Fitting an antibody to a mixed polar and nonpolar surface on a DUF4248 protein

The site on this bacterial DUF4248 domain-containing protein poses a problem of mixed chemistry. Helices place leucine and methionine right beside lysine and glutamate, and an adjoining loop presents proline, another glutamate and backbone polar groups. A binder has to cover the greasy parts without stranding charges and hydrogen-bonding groups away from water.

The target sequence is: MEDFINRSYTKKELGLMYFPESMPRTAVNHLMSWIRRCQPLWDELQEMGYEKTCKSFTPKQVKAIIDNLGEPGY

The starting antibody Fv is: VH: QVQLVQSGSELKKPGASVKVSCKASGYTFTDYAIHWVRQAPGQGLEWMGWIITLFGGTTYADDFKGRFVFSLDTSVSTAYLQISSLKAEDTAVYYCARIDYYDDGKSYWGQGTLVTVSS VL: DIVMTQSPLSLPVTPGEPASISCKSSQSLFHPDFGLNYLAWYLQKPGQSPQLLIYWASKRASGVPDRFSGSGSGTDFTLKISRVEAEDVGVYYCKQFRGLSAFGQGTKLEIK

Here is the predicted structure of the unmutated complex.
Amino acid sequence: MEDFINRSYTKKELGLMYFPESMPRTAVNHLMSWIRRCQPLWDELQEMGYEKTCKSFTPKQVKAIIDNLGEPGY
Amino acid sequence: QVQLVQSGSELKKPGASVKVSCKASGYTFTDYAIHWVRQAPGQGLEWMGWIITLFGGTTYADDFKGRFVFSLDTSVSTAYLQISSLKAEDTAVYYCARIDYYDDGKSYWGQGTLVTVSS
Amino acid sequence: DIVMTQSPLSLPVTPGEPASISCKSSQSLFHPDFGLNYLAWYLQKPGQSPQLLIYWASKRASGVPDRFSGSGSGTDFTLKISRVEAEDVGVYYCKQFRGLSAFGQGTKLEIK
């Protein structure tokens, strides 16, 4: 995605950007599965203050996700 | 019953603009993205991109960055494709689709809108 | 971008005989989160919108007859029809959804 902007995203927003062929809840679950299976990313997010109850990722967390999983669509 | 109904065919001259509509029914519109697909006469399917109906986020394939703009009117559960500065090579059938691989393994497609560009 | 290449592009078949269509991707479509491949097959019958046949490389969509099967992993995928029927005429497309979606060129299946 050449137009990706690194900013705060809700879990639903970022999930749907990665997995636009699903409902929001399913997209979030799938994104979180990708994140958890990437141990360095999962560890990094937790060090940055990730909490299960948060609805959004901070820009720093978003950058970590993109650096490890690639931009949505890659 | 999920249904996508597109606007009718269009005959345009080069340089004009067109706006194709895709009205959704039978489901919560903001729960699923709308994909746009082009098929030139006698040719294969080309994925153009999608718009995420929850917040309006768009993604365009490289060949469709620029003159092609996706938009929404969520109050009427409708997605739009606007093509500006029409060229002869834009002559095609344009489809909208809702695709679900994760929950139900289904795809729902509009009937297609023929846009013809000729002088 | 992930490029999808189909072969053959034209496939004349006698009714009752098997058919096989190959699809290759320029990058692996495998992701370990579900142990699955991000590949779908679509059929566009004459004069109709496309319809989903197979997703996750091998899972049949609702209502698709069991004579259709998908297989393969990574970069090489195959759609098979065990016994072609007249209603199977149309153009078959593979489509990757691992990244930015992309269709193959299509394979036109015809009854000879």

Every structure here is a model, and every verdict on binding is a prediction from the modeled interface, not a measurement. HC and LC mark the binder's heavy and light chains, each numbered sequentially. Each candidate is built on the current lead, initially the starting Fv, and compared with it.

Once HC Y102D/D103E and LC D33F are made, the predicted interaction is undermined, and the starting Fv stays the lead. There, HC Y102 in CDR-H3 lies against target E21, S22, T26 and H30, HC D103 hydrogen-bonds to target T26 and the M23 backbone, and LC D33 meets target R37. The candidate cannot be placed reliably. Trading a ring for an acid near a glutamate is a plausible cause, but the mutations cannot be separated.

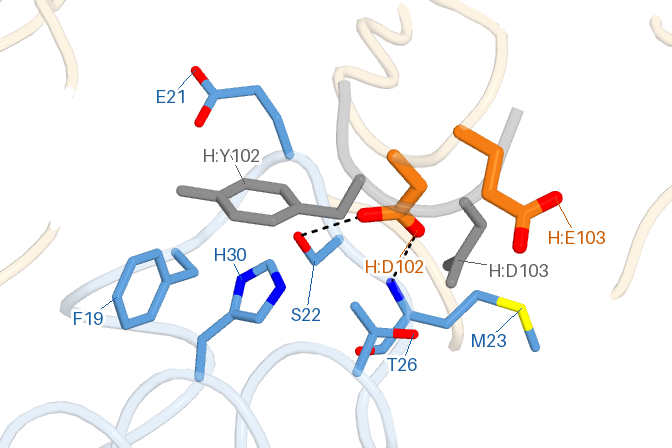
HC Y102D/D103E near target E21, S22, M23, T26 and H30, with old side chains gray, new ones orange and target residues blue. Only one of the repeated predictions is pictured each time, with dashes for its possible hydrogen bonds; the text counts only contacts that most of the models share.

With HC H35R installed, the antibody is predicted to be an inferior binder, and the lead is unchanged. The CDR-H1 histidine sits against target P20 and E21, while the arginine variant finds no dependable binding mode. Arginine could in principle pair with the glutamate, but it may be too long for this spot.

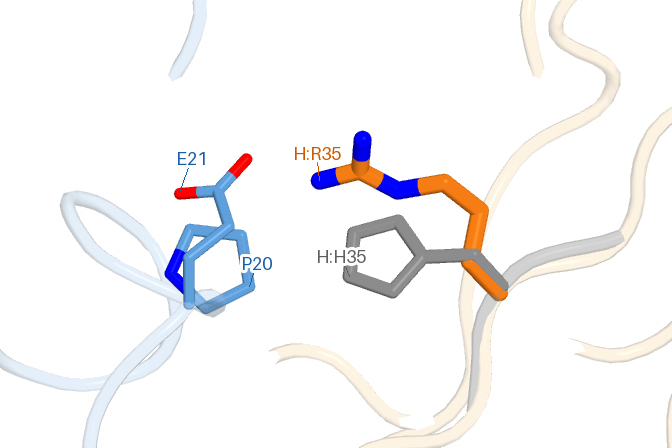
HC H35R laid onto the earlier design's pose, beside target P20 and E21.

What HC G57Y does to predicted binding is strengthen it greatly, and this candidate becomes the lead. The glycine in CDR-H2 makes no lasting contact, whereas tyrosine reaches target M17. Aromatic rings sit well against methionine, and the gain probably comes from covering more nonpolar surface without giving up an existing side chain.

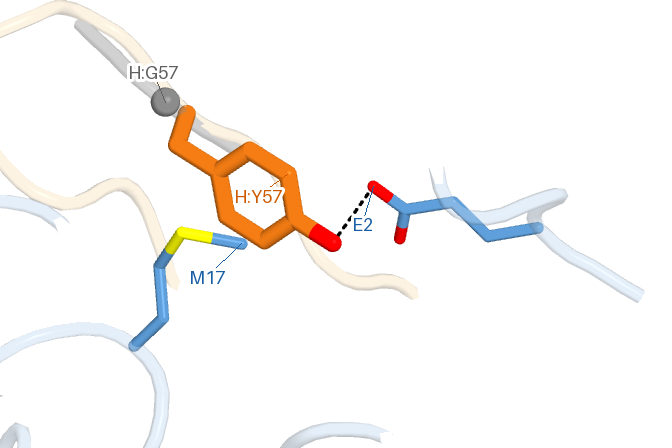
HC G57Y with target E2 and M17.

Once HC T58I/I99R/Y102F is made, the modeled interaction is severely undermined, and the mutations are dropped. Position 58 loses a faint contact with target E2, and HC R99 lies against target E21, as isoleucine did, without forming a salt bridge. HC F102 keeps target T26 and H30 but lets go of E21 and S22, and neighboring HC D103 loses its hydrogen bonds. The loosened CDR-H3 likely explains the loss, whichever mutation causes it.

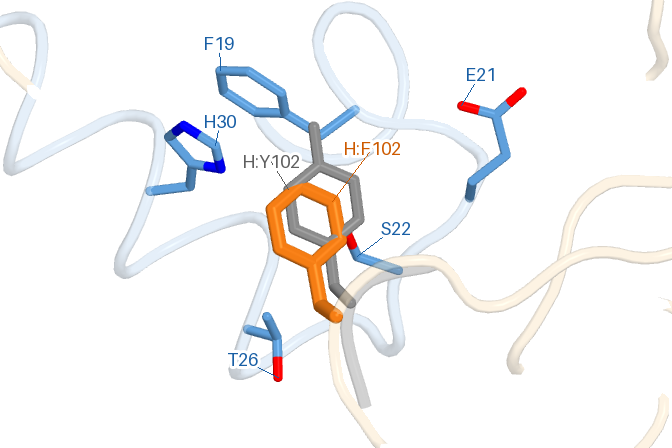
HC Y102F with target F19, E21, S22, T26 and H30.

With HC Y32H/F55I and LC H31D installed, we have a superior predicted binder and a new lead. HC H32 keeps target M23 but releases S22, HC I55 covers target E13 and M17 as phenylalanine did, and LC position 31 leaves target W34. The gains appear elsewhere: HC D31 forms a salt bridge with target K12, HC I52 reaches target P20, and HC Y57 hydrogen-bonds to the target P72 backbone. HC I99 and LC L100 slip away from target E21 and G73, respectively. The heavy chain seems to settle into a better fit, though no single mutation can take the credit.

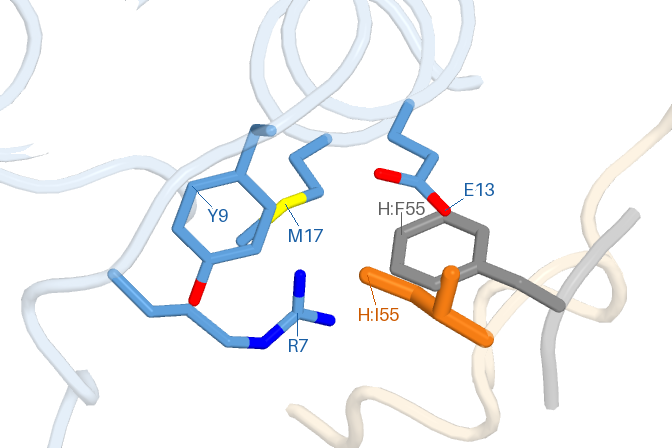
HC F55I with target R7, Y9, E13 and M17.

What LC R98G does to predicted binding is leave it about as is, so the lead stands. The CDR-L3 arginine has no persistent partner, and the glycine backbone hydrogen-bonds to target E21. HC I55 also reaches target Y9, but LC F34 loses target W34 and R37, so the changes may cancel.

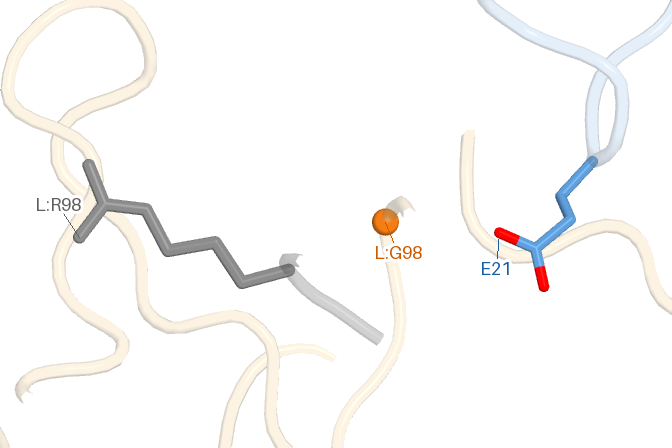
LC R98G near target E21, with the old binder laid onto the new pose.

Once LC F97K is made, the predicted interaction is weakened, and the phenylalanine stays. It only grazes target E21, while lysine lies against both P20 and E21 yet forms no salt bridge. HC I99 regains target E21 and HC Y102 loses target F19. Partly burying a charge without pairing it may cost more than the added contact returns.

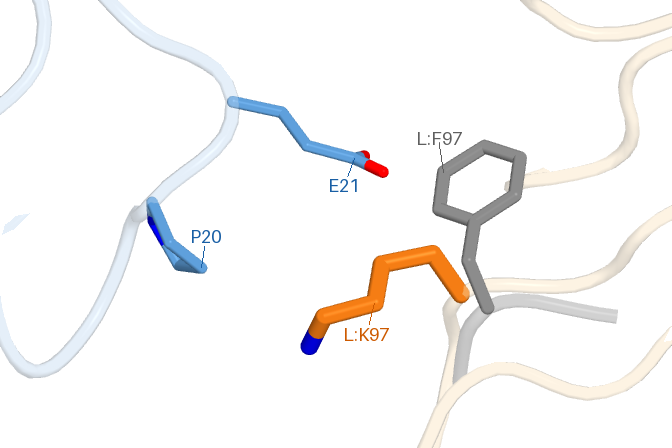
LC F97K with target P20 and E21.

With HC A33M/W50E and LC L100N installed, the antibody is predicted to be a far inferior binder, and the lead is kept. HC A33 and W50 both rest against target P20, while LC L100 just brushes target G73. The candidate has no reliable placement. Crowding the proline with methionine while replacing its aromatic partner with an acid could well spoil the fit.

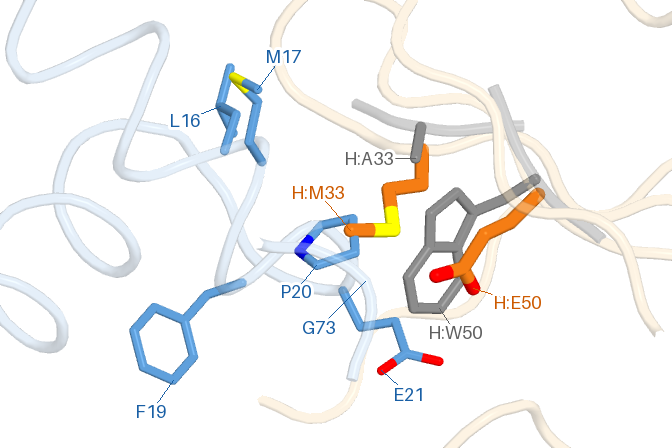
HC A33M/W50E laid onto the earlier design's pose, near target M17, F19, P20 and E21.

What HC A33P/W50D and LC F34H do to predicted binding is weaken it sharply, so these are dropped too. Both new HC residues still touch target P20, and HC H35 gains a hydrogen bond to its backbone, but HC I52 loses hold of it. LC position 34 trades contact with target H30, W34 and R37 for a hydrogen bond to S33. Both candidates with an acid at HC position 50 fare badly, suggesting that the proline prefers tryptophan's broad face, although both also alter HC A33.

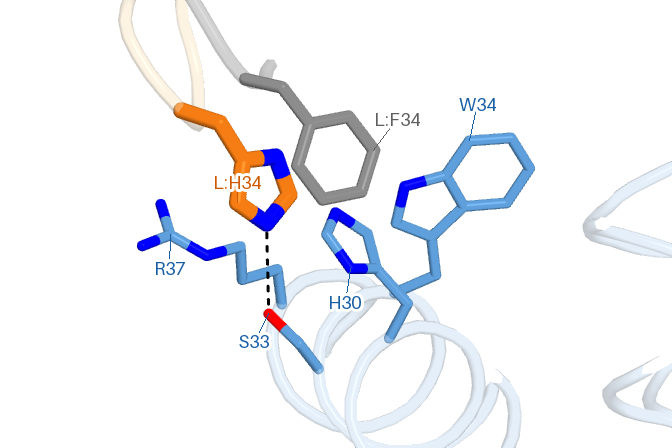
LC F34H with target H30, S33, W34 and R37.

Once HC I55V is made, the predicted interaction is essentially preserved, and the lead keeps isoleucine. Valine touches the same target residues, E13 and M17, so the extra carbon appears to matter little.

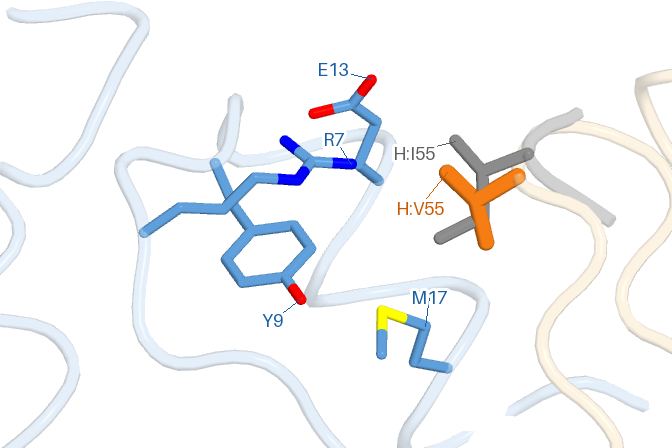
HC I55V with target R7, Y9, E13 and M17.

With HC Y101R installed, the antibody is predicted to be a much poorer binder, and tyrosine is retained. Both residues make a backbone-to-backbone hydrogen bond with target E21. Arginine replaces the ring's contact with that glutamate by a salt bridge, and HC I99 touches it again. The contacts alone do not explain so large a loss. Perhaps the ring supports the shape of CDR-H3, or the ion pair fails to repay the cost of shedding water.

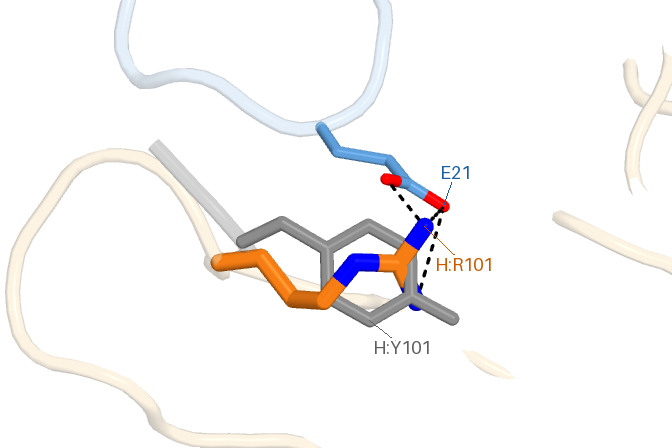
HC Y101R with target E21.

What HC L54Y/I55E/T59G does to predicted binding is weaken it, leaving the lead in place. HC Y54 keeps leucine's contacts with target K12, E13 and L16, and HC E55 still meets target E13 and M17. Position 59 loses its light touch on target G73, which HC W50 and LC L100 pick up. The suspect is a carboxylate placed against a glutamate and a methionine, but it is not tested alone.

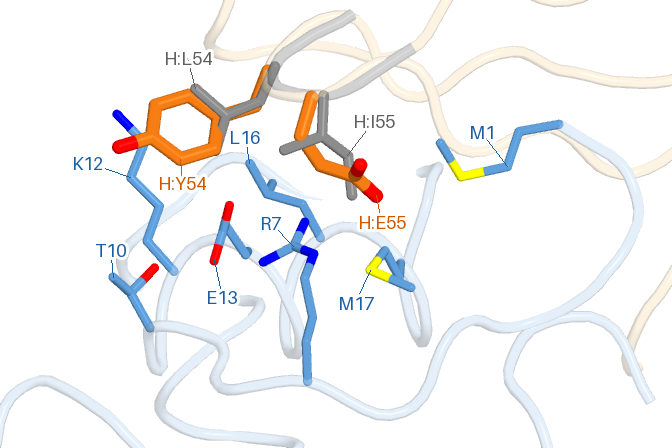
HC L54Y/I55E with target K12, E13, L16 and M17.

Once HC L54V/D103P and LC L100I are made, the modeled interaction is badly undermined, and none is carried forward. The shorter HC V54 no longer reaches target K12, and LC I100 loses the slight contact with target G73. HC P103 still touches target M23 but cannot reproduce aspartate's hydrogen bonds to that backbone and to T26. HC Y102 shifts from target F19 and E21 toward M23 and T26, and HC H35 hydrogen-bonds to target E21. These new contacts apparently cannot make up for the losses.

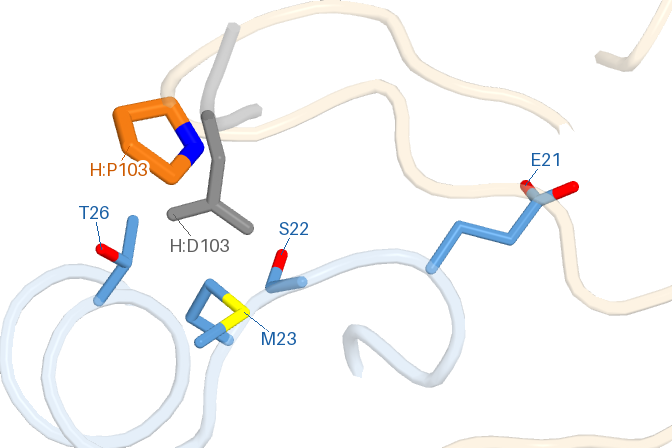
HC D103P with target E21, S22, M23 and T26.

With HC L54D installed, the antibody is predicted to bind less well, so leucine stays. Leucine spans target K12, E13 and L16, whereas aspartate gives up that packing and brings its charge close to E13. Lost nonpolar contact and repulsion probably both contribute, and the nearby lysine offers no rescue.

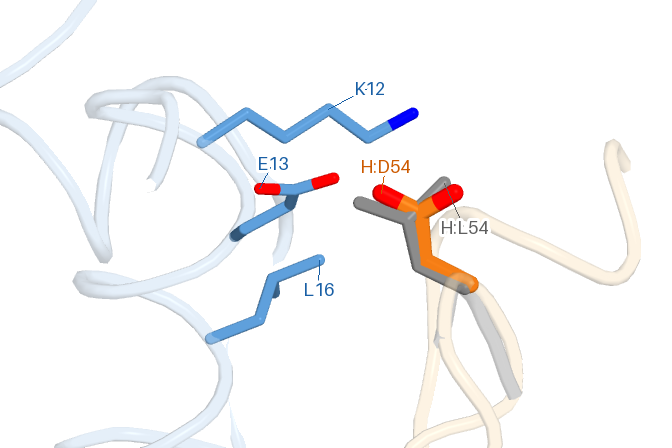
HC L54D with target K12, E13 and L16.

What HC D31E/I55L and LC D33I do to predicted binding is leave it much the same, and the lead holds. HC E31 keeps the salt bridge to target K12 and the contact with P24, while HC L55 still covers target E13 and M17. LC I33 settles against target W34 and R37, which aspartate only skims, and its backbone hydrogen-bonds to R37. HC H35 gains a hydrogen bond to target E21, but HC I52 loses target M17. The conservative HC swaps seem to preserve their roles, and the added contacts bring no net benefit.

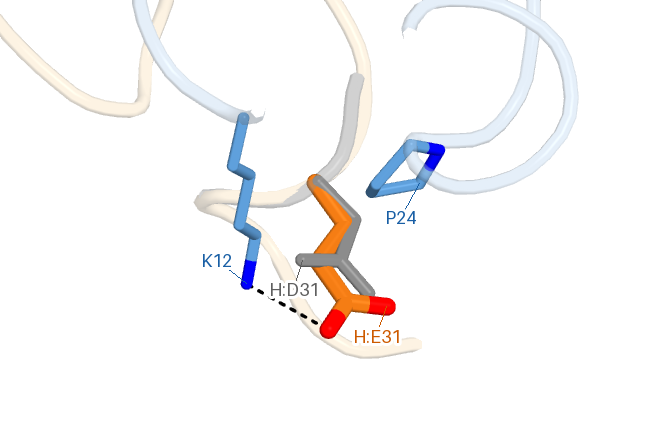
HC D31E with target K12 and P24.

Once LC D33S is made, the predicted interaction is about equal to the lead's, and the mutation is not adopted. A backbone hydrogen bond to target R37 replaces the glancing contacts with W34 and R37. As with isoleucine here, that bond brings no clear gain, suggesting that this CDR-L1 position contributes little.

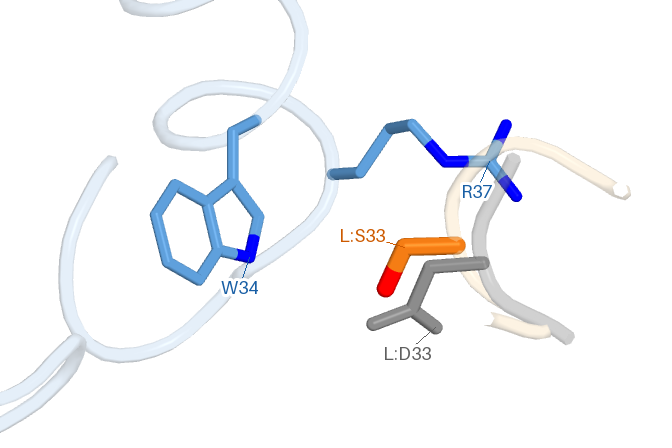
LC D33S with target W34 and R37.

With HC D100N installed, the antibody is predicted to be a superior binder and becomes the lead. The aspartate hovers at the edge of target E21 and S22, while asparagine rests against S22. HC D103 releases that serine, and HC I55 reaches target Y9. The amide keeps nearly the same shape, so removing a negative charge near the target's glutamate is the likely benefit.

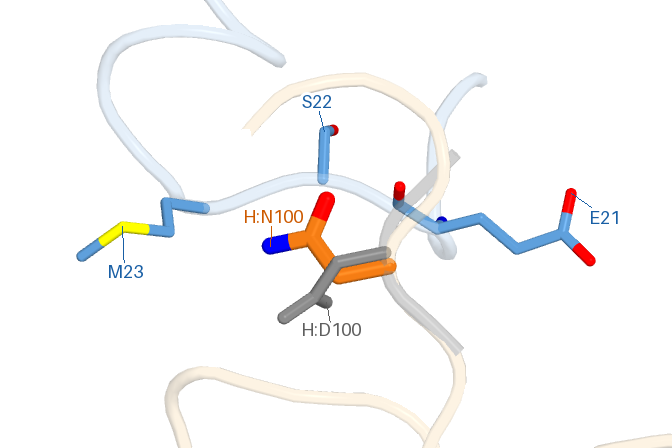
HC D100N with target E21, S22 and M23.

What HC Y102M and LC K95I/S101V do to predicted binding is weaken it greatly, and the lead is retained. HC Y102 contacts target F19, E21, S22 and H30 and shares a backbone hydrogen bond with E21, whereas methionine touches only S22 and T26. LC position 95 loses its faint contact with target E21, and LC position 101 stays marginal. LC F97 moves onto that glutamate, but HC W50 leaves it and HC N100 leaves target S22. Losing the ring plausibly unseats CDR-H3, though the LC mutations may share the blame.

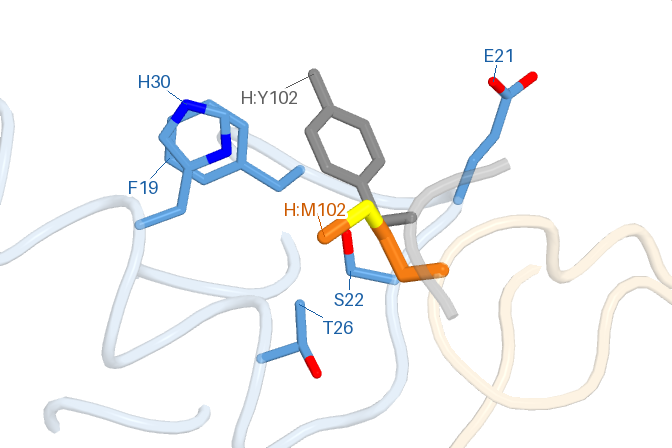
HC Y102M with target F19, E21, S22, T26 and H30.

The best design overall carries HC Y32H/F55I/G57Y/D100N and LC H31D. Its interface is modeled with confidence, and it is predicted to bind far better than the starting Fv.

Its sequence is: VH: QVQLVQSGSELKKPGASVKVSCKASGYTFTDHAIHWVRQAPGQGLEWMGWIITLIGYTTYADDFKGRFVFSLDTSVSTAYLQISSLKAEDTAVYYCARINYYDDGKSYWGQGTLVTVSS VL: DIVMTQSPLSLPVTPGEPASISCKSSQSLFDPDFGLNYLAWYLQKPGQSPQLLIYWASKRASGVPDRFSGSGSGTDFTLKISRVEAEDVGVYYCKQFRGLSAFGQGTKLEIK

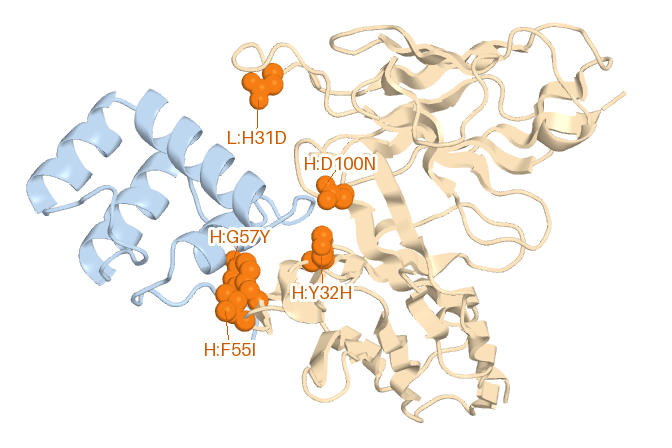
The whole final complex, with the target pale blue, the binder pale orange and side chains that differ from the start as orange spheres.

The predictions favor an interface carried mainly by the heavy chain. Over target K12, E13, L16 and M17, they favor nonpolar cover from CDR-H2: HC I52, leucine at 54, and an aliphatic residue at 55, where isoleucine, valine and leucine look interchangeable. Tyrosine at HC 57 gives the largest predicted gain, and in the final model it touches target F4, M17 and P72. An acid at HC 31 pairs with target K12.

Along the target loop from P20 to M23, the models favor HC A33 and W50 against the proline, histidine at HC 35, neutral asparagine at 100, tyrosines at 101 and 102, and aspartate at 103 to bond with the M23 backbone and T26. The case for HC 33, 50, 102 and 103 is less direct, since they change only alongside other mutations. LC 33 and 98 look more forgiving.

The predictions argue against acids beside target E13 or E21, and also against chasing E21 with arginine or lysine, since every candidate that puts a new one there fares worse. This target appears to prefer neutral, well-fitted side chains around its glutamates, with the hydrogen bonds to its backbone left intact.